Client: Which surface of my target, a DUF465 domain-containing protein from Gammaproteobacteria, does this 93-residue minibinder cover?

Target: MPLEQHPLSREFPDFHAELKQLHGNDAHFTRLAADYESLDKRIYEVEGGREPLDDLALQGLKQQRVQLKDEIAERLRKANGKGH

Starting binder: MSKQERLERVYEKHMRAFVERAREVGRRYGISPEVVERKREAVRRLLDDLHRKRISRDTFDDELYEVFRDLPPELGGAGLRESFREEIFRILQ

Predicted structure:
């Protein structure tokens, strides 16, 4: 399979309205989303061979991406009202 | 066991895991014992503020994220896991 980036719109297809709303109007969410996208791009460059990184550090980046995605998911659910 | 004692146990459990991860990879990425201790103290202050109702749960979540945001992402999981928040909220509900 080809390597792919994991943009938030692809990862959260059911939350497009919430993504748009929060991105412009919630400073914390905007920062969180930016950190996720930066990290996802970096992982893509490492796995594509364009950035060297040892296995332990790459696993660390991937664990951080999971953590960021989980935090984003929680904020999307709260904005949708399903987290209550 | 008192609510304060239960909160302390959850705090110590999760901070021990953070210290262990930081020790494992921290020398490679420039994380000093002083940085680790400042982060532990920041988490304790946030937890005390939450417990005393000086801050909301939303503020606690936002500030907790900021405590660890400046760490190299290579540490992945060096910050607190989602389970920390779940355990804290269970005690405080």
């Amino acid at each position: 399979m080809p390597l792919e980036q994991h943009p938030l719109s692809r990862e959260f297809p059911d939350f497009h309205a919430e993504l748009k709303q929060l991105h412009g109007n919630d400073a914390h969410f905007t920062r969180l989303a930016a950190d996720y996208e930066s990290l996802d791009k970096r992982i893509y460059e490492v796995e594509g061979g364009r950035e060297p990184l040892d296995d332990l550090a790459l696993q660390g980046l991937k664990q951080q991406r999971v953590q960021l995605k989980d935090e984003i998911a929680e904020r999307l659910r709260k904005a949708n009202g399903k987290g209550h | 066991m008192s609510k304060q004692e239960r909160l302390e146990r959850v705090y110590e459990k999760h901070m021990r895991a953070f210290v262990e991860r930081a020790r494992e990879v921290g020398r490679r990425y420039g994380i000093s014992p002083e940085v680790v201790e400042r982060k532990r103290e920041a988490v304790r202050r946030l937890l005390d503020d939450l417990h005393r109702k000086r801050i909301s749960r939303d503020t606690f979540d936002d500030e907790l994220y900021e405590v660890f945001r400046d760490l190299p992402p290579e540490l992945g999981g060096a910050g607190l896991r989602e389970s920390f928040r779940e355990e804290i909220f269970r005690i405080l509900q």

Consultant: A largely helical face, where the target's Leu32, Leu61 and Leu68 lie among His28, Arg31, Asp35, Arg42 and Arg75. All structures and binding outcomes here are computed, not measured.

Client: Binder Glu82 grazes target Glu71. Does changing glutamate 82 to isoleucine make the binder less effective?

Consultant: Yes, predicted binding is weaker. No reliable pose emerges, so contacts cannot explain why.

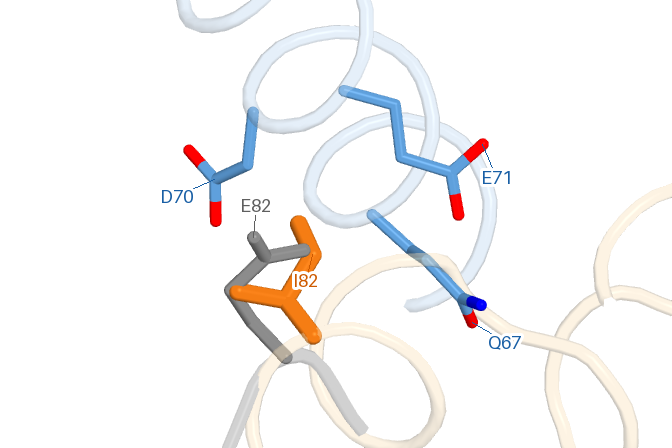
Glutamate 82 to isoleucine, overlaid on the starting pose near target Glu71, with the old side chain gray, the new orange and target residues blue. Each close-up shows one of several predicted models, with close polar atoms joined by dashes; the description keeps to bonds found in a majority of the models.

Client: Binder Glu74 forms a salt bridge with target Arg42 and touches Ala57 and Leu61. Does glutamate 74 to methionine improve binding?

Consultant: No, the prediction is far worse, with no dependable pose. Losing the charge pair probably matters.

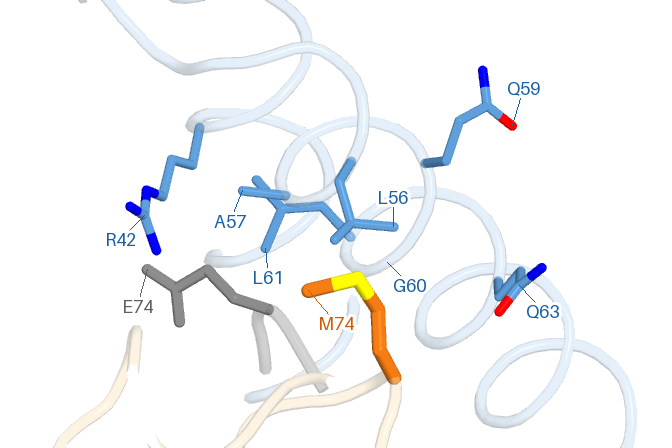
Glutamate 74 to methionine, overlaid near target Arg42, Ala57 and Leu61.

Client: Binder Arg81 just brushes target Gln67. Is my colleague right that arginine 81 to tyrosine binds more poorly?

Consultant: Yes, far more poorly as modelled. Its placement is uncertain, and that faint contact explains little.

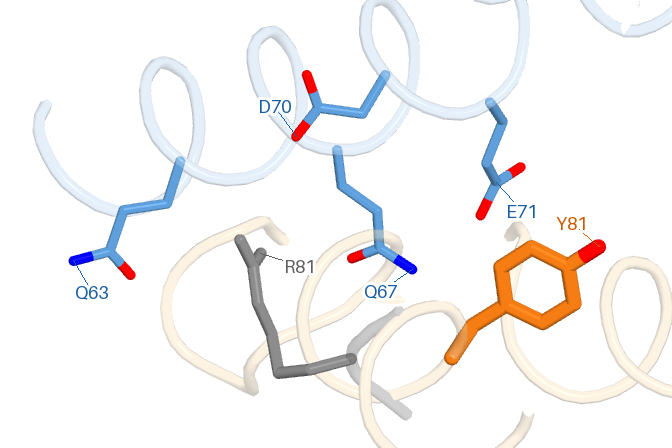
Arginine 81 to tyrosine, overlaid near target Gln67 and Glu71.

Client: Binder Asp58 pairs with target Lys78. Would aspartate 58 to phenylalanine be a gain or a loss?

Consultant: A predicted loss, without a settled pose, perhaps because an uncharged ring cannot keep the salt bridge.

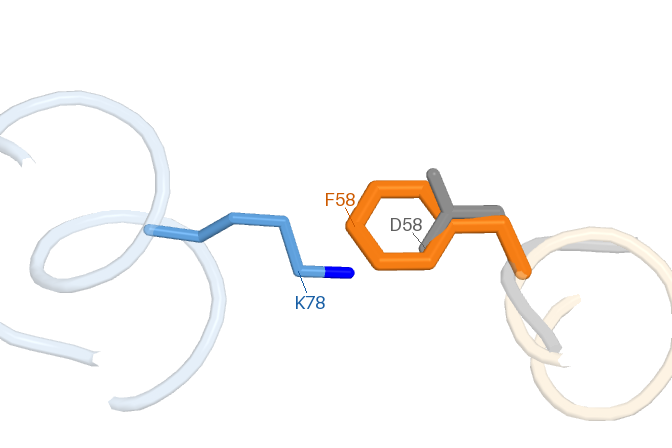
Aspartate 58 to phenylalanine, overlaid near target Lys78.

Client: Binder Asp62 touches target His28 and pairs with Arg75. Label aspartate 62 to serine plus glutamate 74 to methionine: beneficial, detrimental or neutral?

Consultant: Detrimental, by prediction, with no trustworthy pose. Giving up both salt bridges may be responsible.

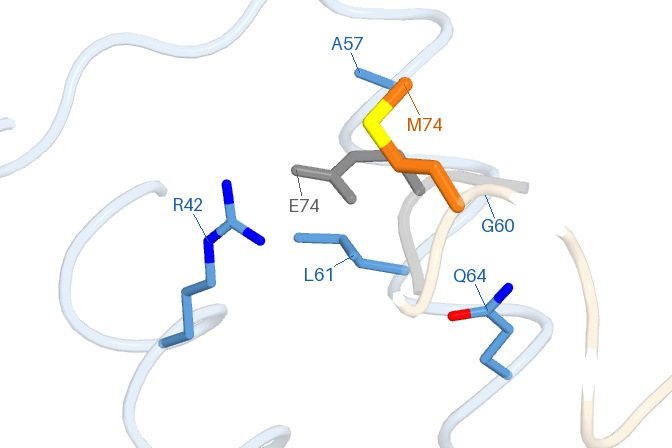
Glutamate 74 to methionine near target Arg42 and Leu61.

Client: Binder Arg69 pairs with target Asp35 and lies against the like-charged Arg31. Would arginine 69 to lysine loosen the hold?

Consultant: Yes, the modelled hold loosens greatly, leaving the pose unresolved. Lysine keeps the charge, so arginine's reach and flat, hydrogen-bonding tip probably count.

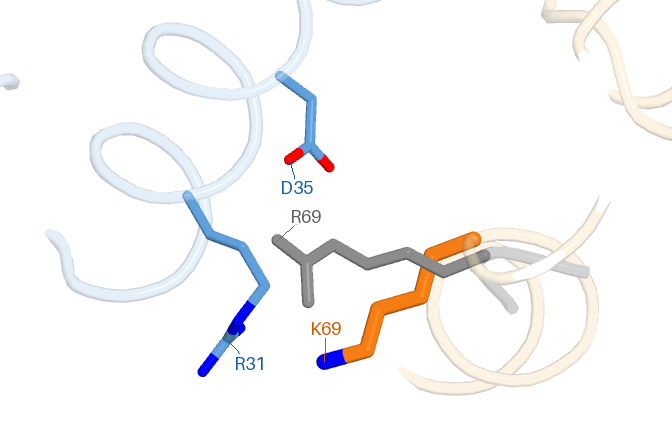
Arginine 69 to lysine, overlaid near target Arg31 and Asp35.

Client: Pro73, in a binder loop, rests on target Leu61. Does proline 73 to arginine make binding less effective?

Consultant: Yes, much less in the prediction, which finds no firm placement. A long, charged side chain may suit that leucine poorly.

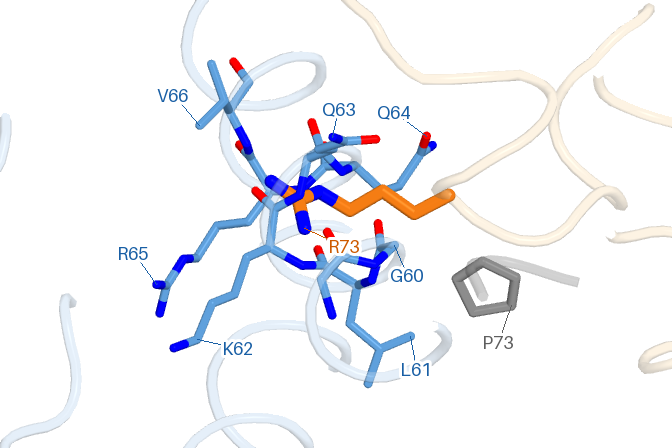
Proline 73 to arginine, overlaid near target Leu61 and Arg65.

Client: Back to binder Asp62, beside target His28 and Arg75. Does aspartate 62 to proline improve binding?

Consultant: Yes, predicted binding improves, and this becomes the working design. Pro62, in the third helix, still touches His28 but loses the salt bridge. Binder Arg57 and Arg85 now pair with target Glu74, and binder Tyr65 meets target Arg31, suggesting a favorable shift in seating.

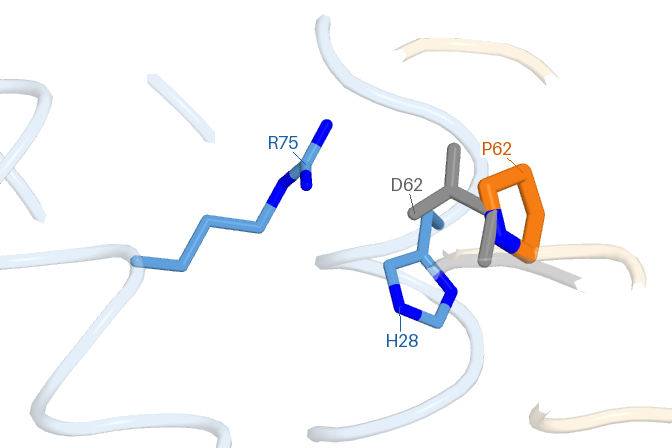
Aspartate 62 to proline near target His28 and Arg75.

Client: Binder Glu82 now sits near target Asp70 and Glu74. My colleague expects glutamate 82 to isoleucine to weaken this working design. Do you agree?

Consultant: No, it is predicted to bind more strongly and is kept. Ile82 lies against target Glu71, and binder Ala78 gains a backbone hydrogen bond to target Gln64, though the new Arg57 and Tyr65 contacts go. Relief of repulsion between acids could explain why a change that hurt earlier helps here.

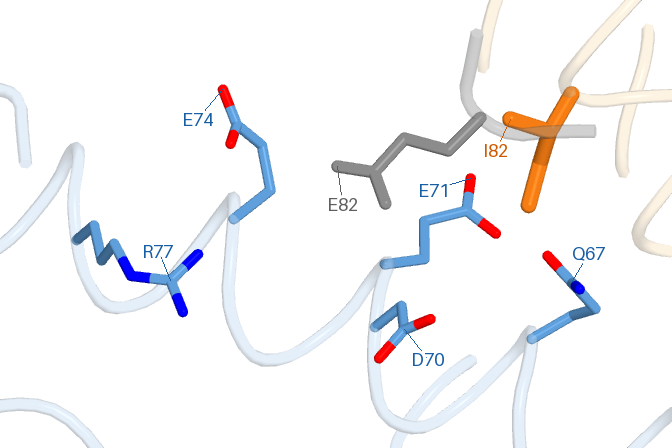
Glutamate 82 to isoleucine near target Asp70, Glu71 and Glu74.

Client: Binder Tyr65 touches target His28, Leu32 and Leu68 and hydrogen-bonds to Asp35. Binder Gly76 skims target Gly60, Gln63 and Gln64. Is tyrosine 65 to asparagine with glycine 76 to leucine a gain or a loss?

Consultant: A large computed loss, with no clear pose. Removing the ring or crowding the loop could each contribute.

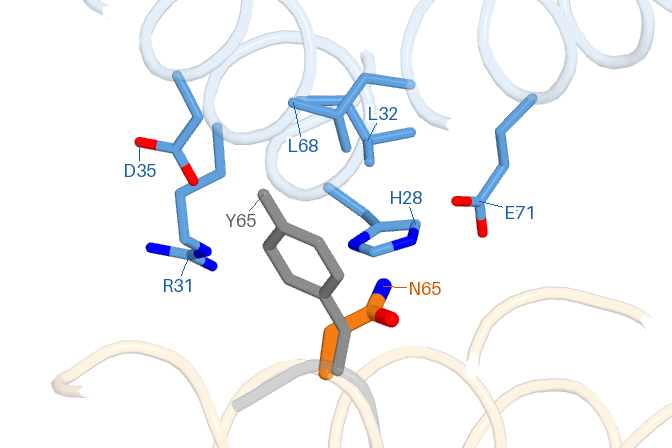
Tyrosine 65 to asparagine, overlaid near target His28, Leu32 and Asp35.

Client: Binder Arg69 still pairs with target Asp35, while binder Pro73 touches target Leu39 and Leu61. How would you label arginine 69 to tyrosine with proline 73 to methionine?

Consultant: Strongly detrimental in the prediction, with placement uncertain. The lost salt bridge is a plausible cause, but neither change is isolated.

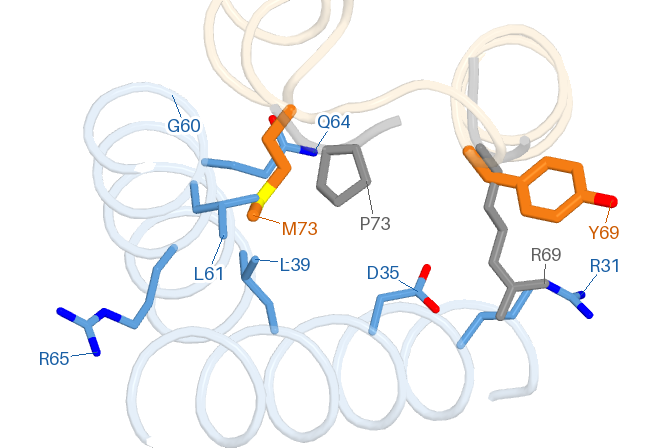
Arginine 69 to tyrosine and proline 73 to methionine, overlaid near target Asp35 and Leu61.

Client: Would proline 62 to isoleucine with arginine 69 to tryptophan, replacing partners of target His28 and Asp35, loosen the hold?

Consultant: Yes, the expected hold is far looser, with no convincing pose. Both the seating and the charge pairing may suffer.

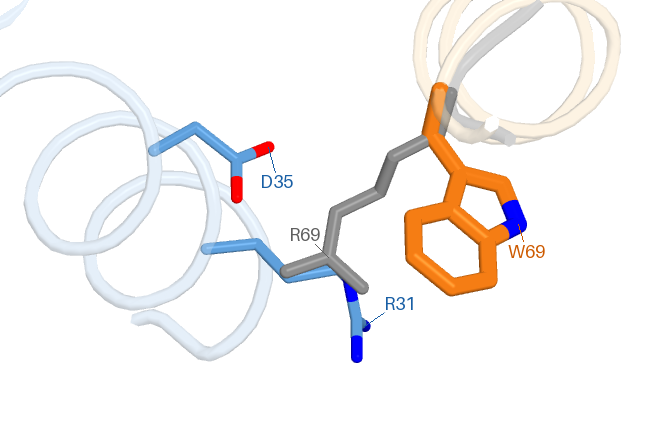
Arginine 69 to tryptophan, overlaid near target Arg31 and Asp35.

Client: Does arginine 69 to proline alone, opposite target Arg31 and Asp35, make the binder less effective?

Consultant: Yes, far less as modelled, and no pose is reliable. Proline removes the salt bridge and may distort the third helix here.

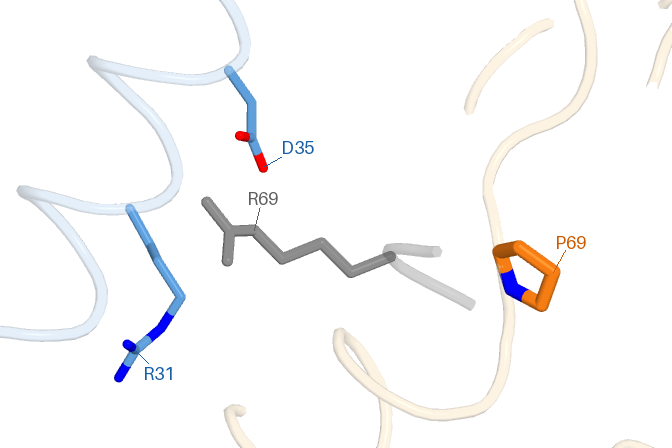
Arginine 69 to proline, overlaid near target Arg31 and Asp35.

Client: Binder Arg21 has no lasting target contact, while binder Glu66 pairs with target Arg31. Does arginine 21 to tyrosine with glutamate 66 to tryptophan improve binding?

Consultant: No, predicted binding is much worse. Tyr21 makes no steady contact either, and binder Trp66 and Tyr65 both touch Arg31. Tryptophan may be too bulky, or Tyr21 may disturb the binder's fold.

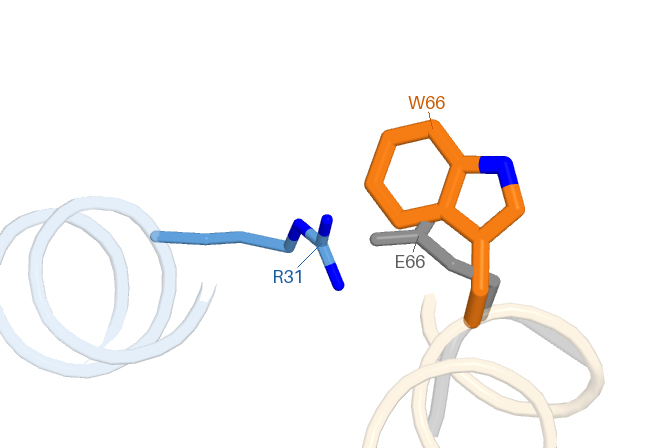
Glutamate 66 to tryptophan near target Arg31.

Client: Binder Pro73 touches target Leu39 and Leu61, and binder Ala78 meets target Gln64 and Gln67. Is proline 73 to methionine with alanine 78 to leucine weaker, as my colleague thinks?

Consultant: Yes, the prediction agrees. Met73 keeps Leu39 but loses Leu61. Leu78 retains the backbone bond and presses on target Gln64 and Leu68 instead of Gln67. Poorer loop packing might outweigh a new salt bridge from binder Asp61 to target Arg75, though either change could be responsible.

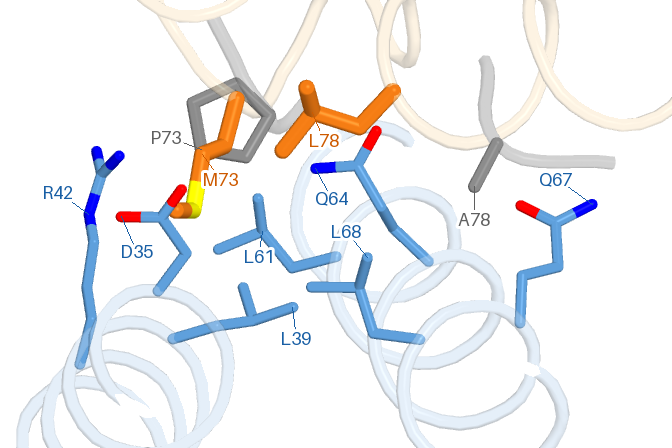
Proline 73 to methionine and alanine 78 to leucine near target Leu39, Leu61 and Gln64.

Client: Would tyrosine 65 to asparagine alone, facing target His28, Leu32, Asp35 and Leu68, be a gain or a loss?

Consultant: A large predicted loss, without a dependable pose. Asparagine is probably too short and polar to cover that patch.

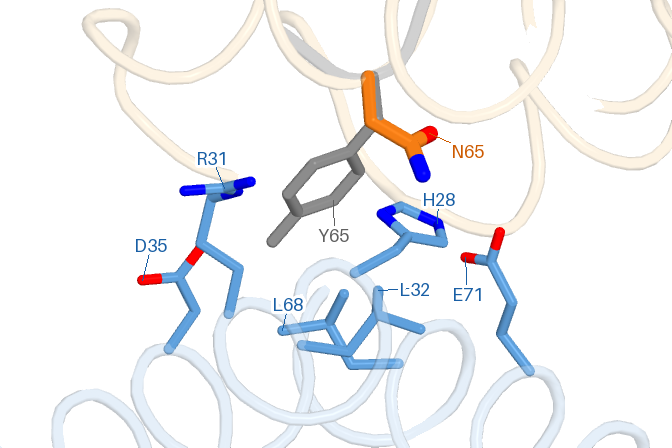
Tyrosine 65 to asparagine, overlaid near target Leu32, Asp35 and Leu68.

Client: Binder Tyr65 covers that same patch, and binder Arg81 now pairs with target Glu71. Which label fits tyrosine 65 to tryptophan with arginine 81 to lysine?

Consultant: Strongly detrimental, as computed. Trp65 keeps the packing but lacks the hydrogen bond to target Asp35, and Lys81 finds no steady partner. Either missing polar link could matter.

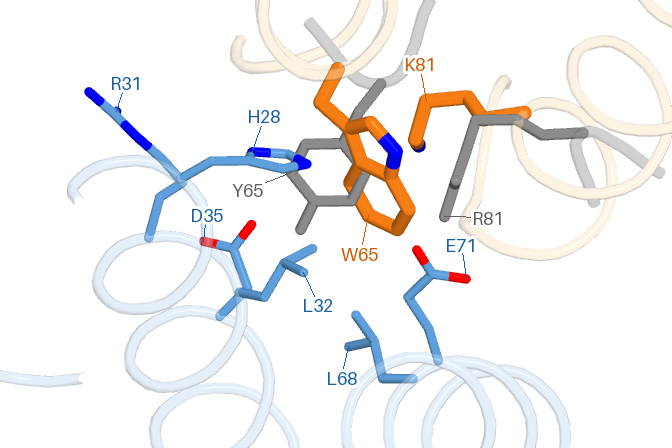
Tyrosine 65 to tryptophan and arginine 81 to lysine near target Asp35 and Glu71.

Client: Binder Glu66 and Arg81 pair with target Arg31 and Glu71, respectively. Would glutamate 66 to leucine with arginine 81 to tyrosine loosen the hold?

Consultant: No, the predicted hold tightens greatly, and both join the working design. Leu66 lies against Arg31, and Tyr81 hydrogen-bonds to target His28 and Arg75. Binder Asp61 also pairs with Arg75, and binder Ala78 trades target Gln67 for Leu68. Tyr81 hurt the starting design, so its fit probably depends on Leu66 or the earlier changes. Neither new residue earns sole credit.

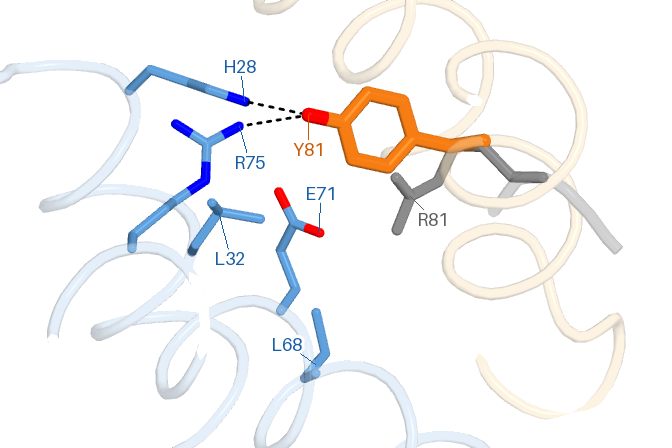
Arginine 81 to tyrosine near target His28 and Arg75.

Client: Binder Pro73 touches target Leu39 and Leu61, and binder Tyr81 makes those hydrogen bonds. Does proline 73 to tryptophan with tyrosine 81 to glutamine make binding less effective?

Consultant: Yes, far less by prediction. Trp73 keeps both leucines, reaches target Asp35 and Leu68, and makes a backbone hydrogen bond to Gln64, but Gln81 has no stable contact. The added packing may not repay the loss of tyrosine's bonds or proline's rigidity.

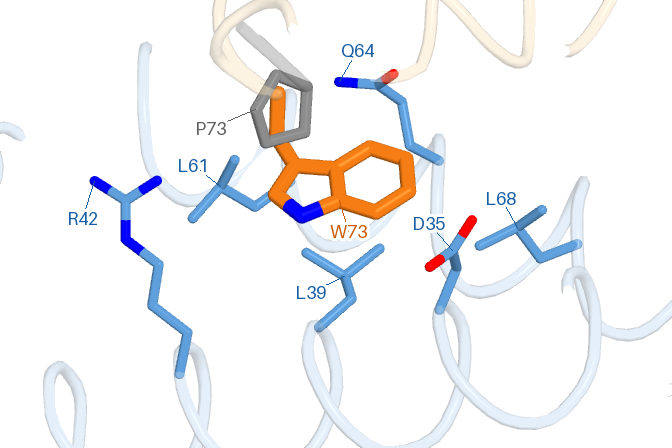
Proline 73 to tryptophan near target Leu39, Leu61 and Gln64.

Client: Which design is best overall?

Consultant: The one combining aspartate 62 to proline, glutamate 82 to isoleucine, glutamate 66 to leucine and arginine 81 to tyrosine. It is predicted to bind far better than the start, with a confidently modelled interface.

Final binder: MSKQERLERVYEKHMRAFVERAREVGRRYGISPEVVERKREAVRRLLDDLHRKRISRDTFDPELYLVFRDLPPELGGAGLYISFREEIFRILQ

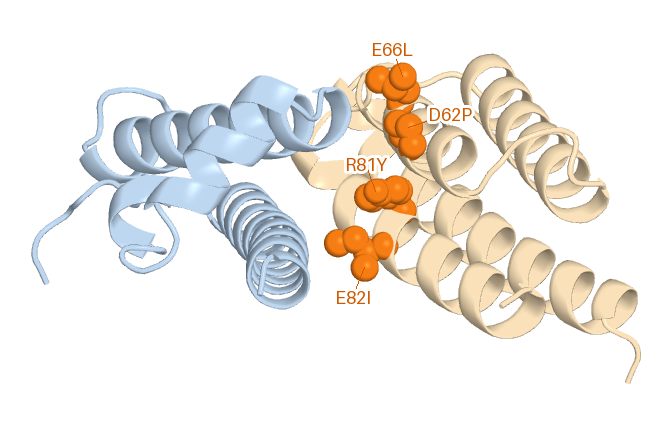
The final complex, with the target pale blue, the binder pale orange and changed side chains as orange spheres.

Client: What does this target want from a binder?

Consultant: The predictions favor a third helix carrying Tyr65 and Arg69, which both engage target Asp35 while the ring covers His28 and Leu32. In the binder's loop, they favor compact Pro73 against target Leu39 and Leu61, and acidic Glu74 opposite target Arg42.

Around that core, they favor binder Pro62 at target His28, then nonpolar Ile82 beside the target's acidic patch, and binder Leu66 and Tyr81 together, for packing and hydrogen bonding. Positions 81 and 82 depend on context, so a rejected change can merit another try once the interface shifts.

They argue against replacing binder Arg69, even with lysine, shrinking Tyr65, putting arginine at 73, or swapping the acids at 58 and 74 for hydrophobic residues. Every variant that adds a tryptophan also fares far worse, though always alongside another change.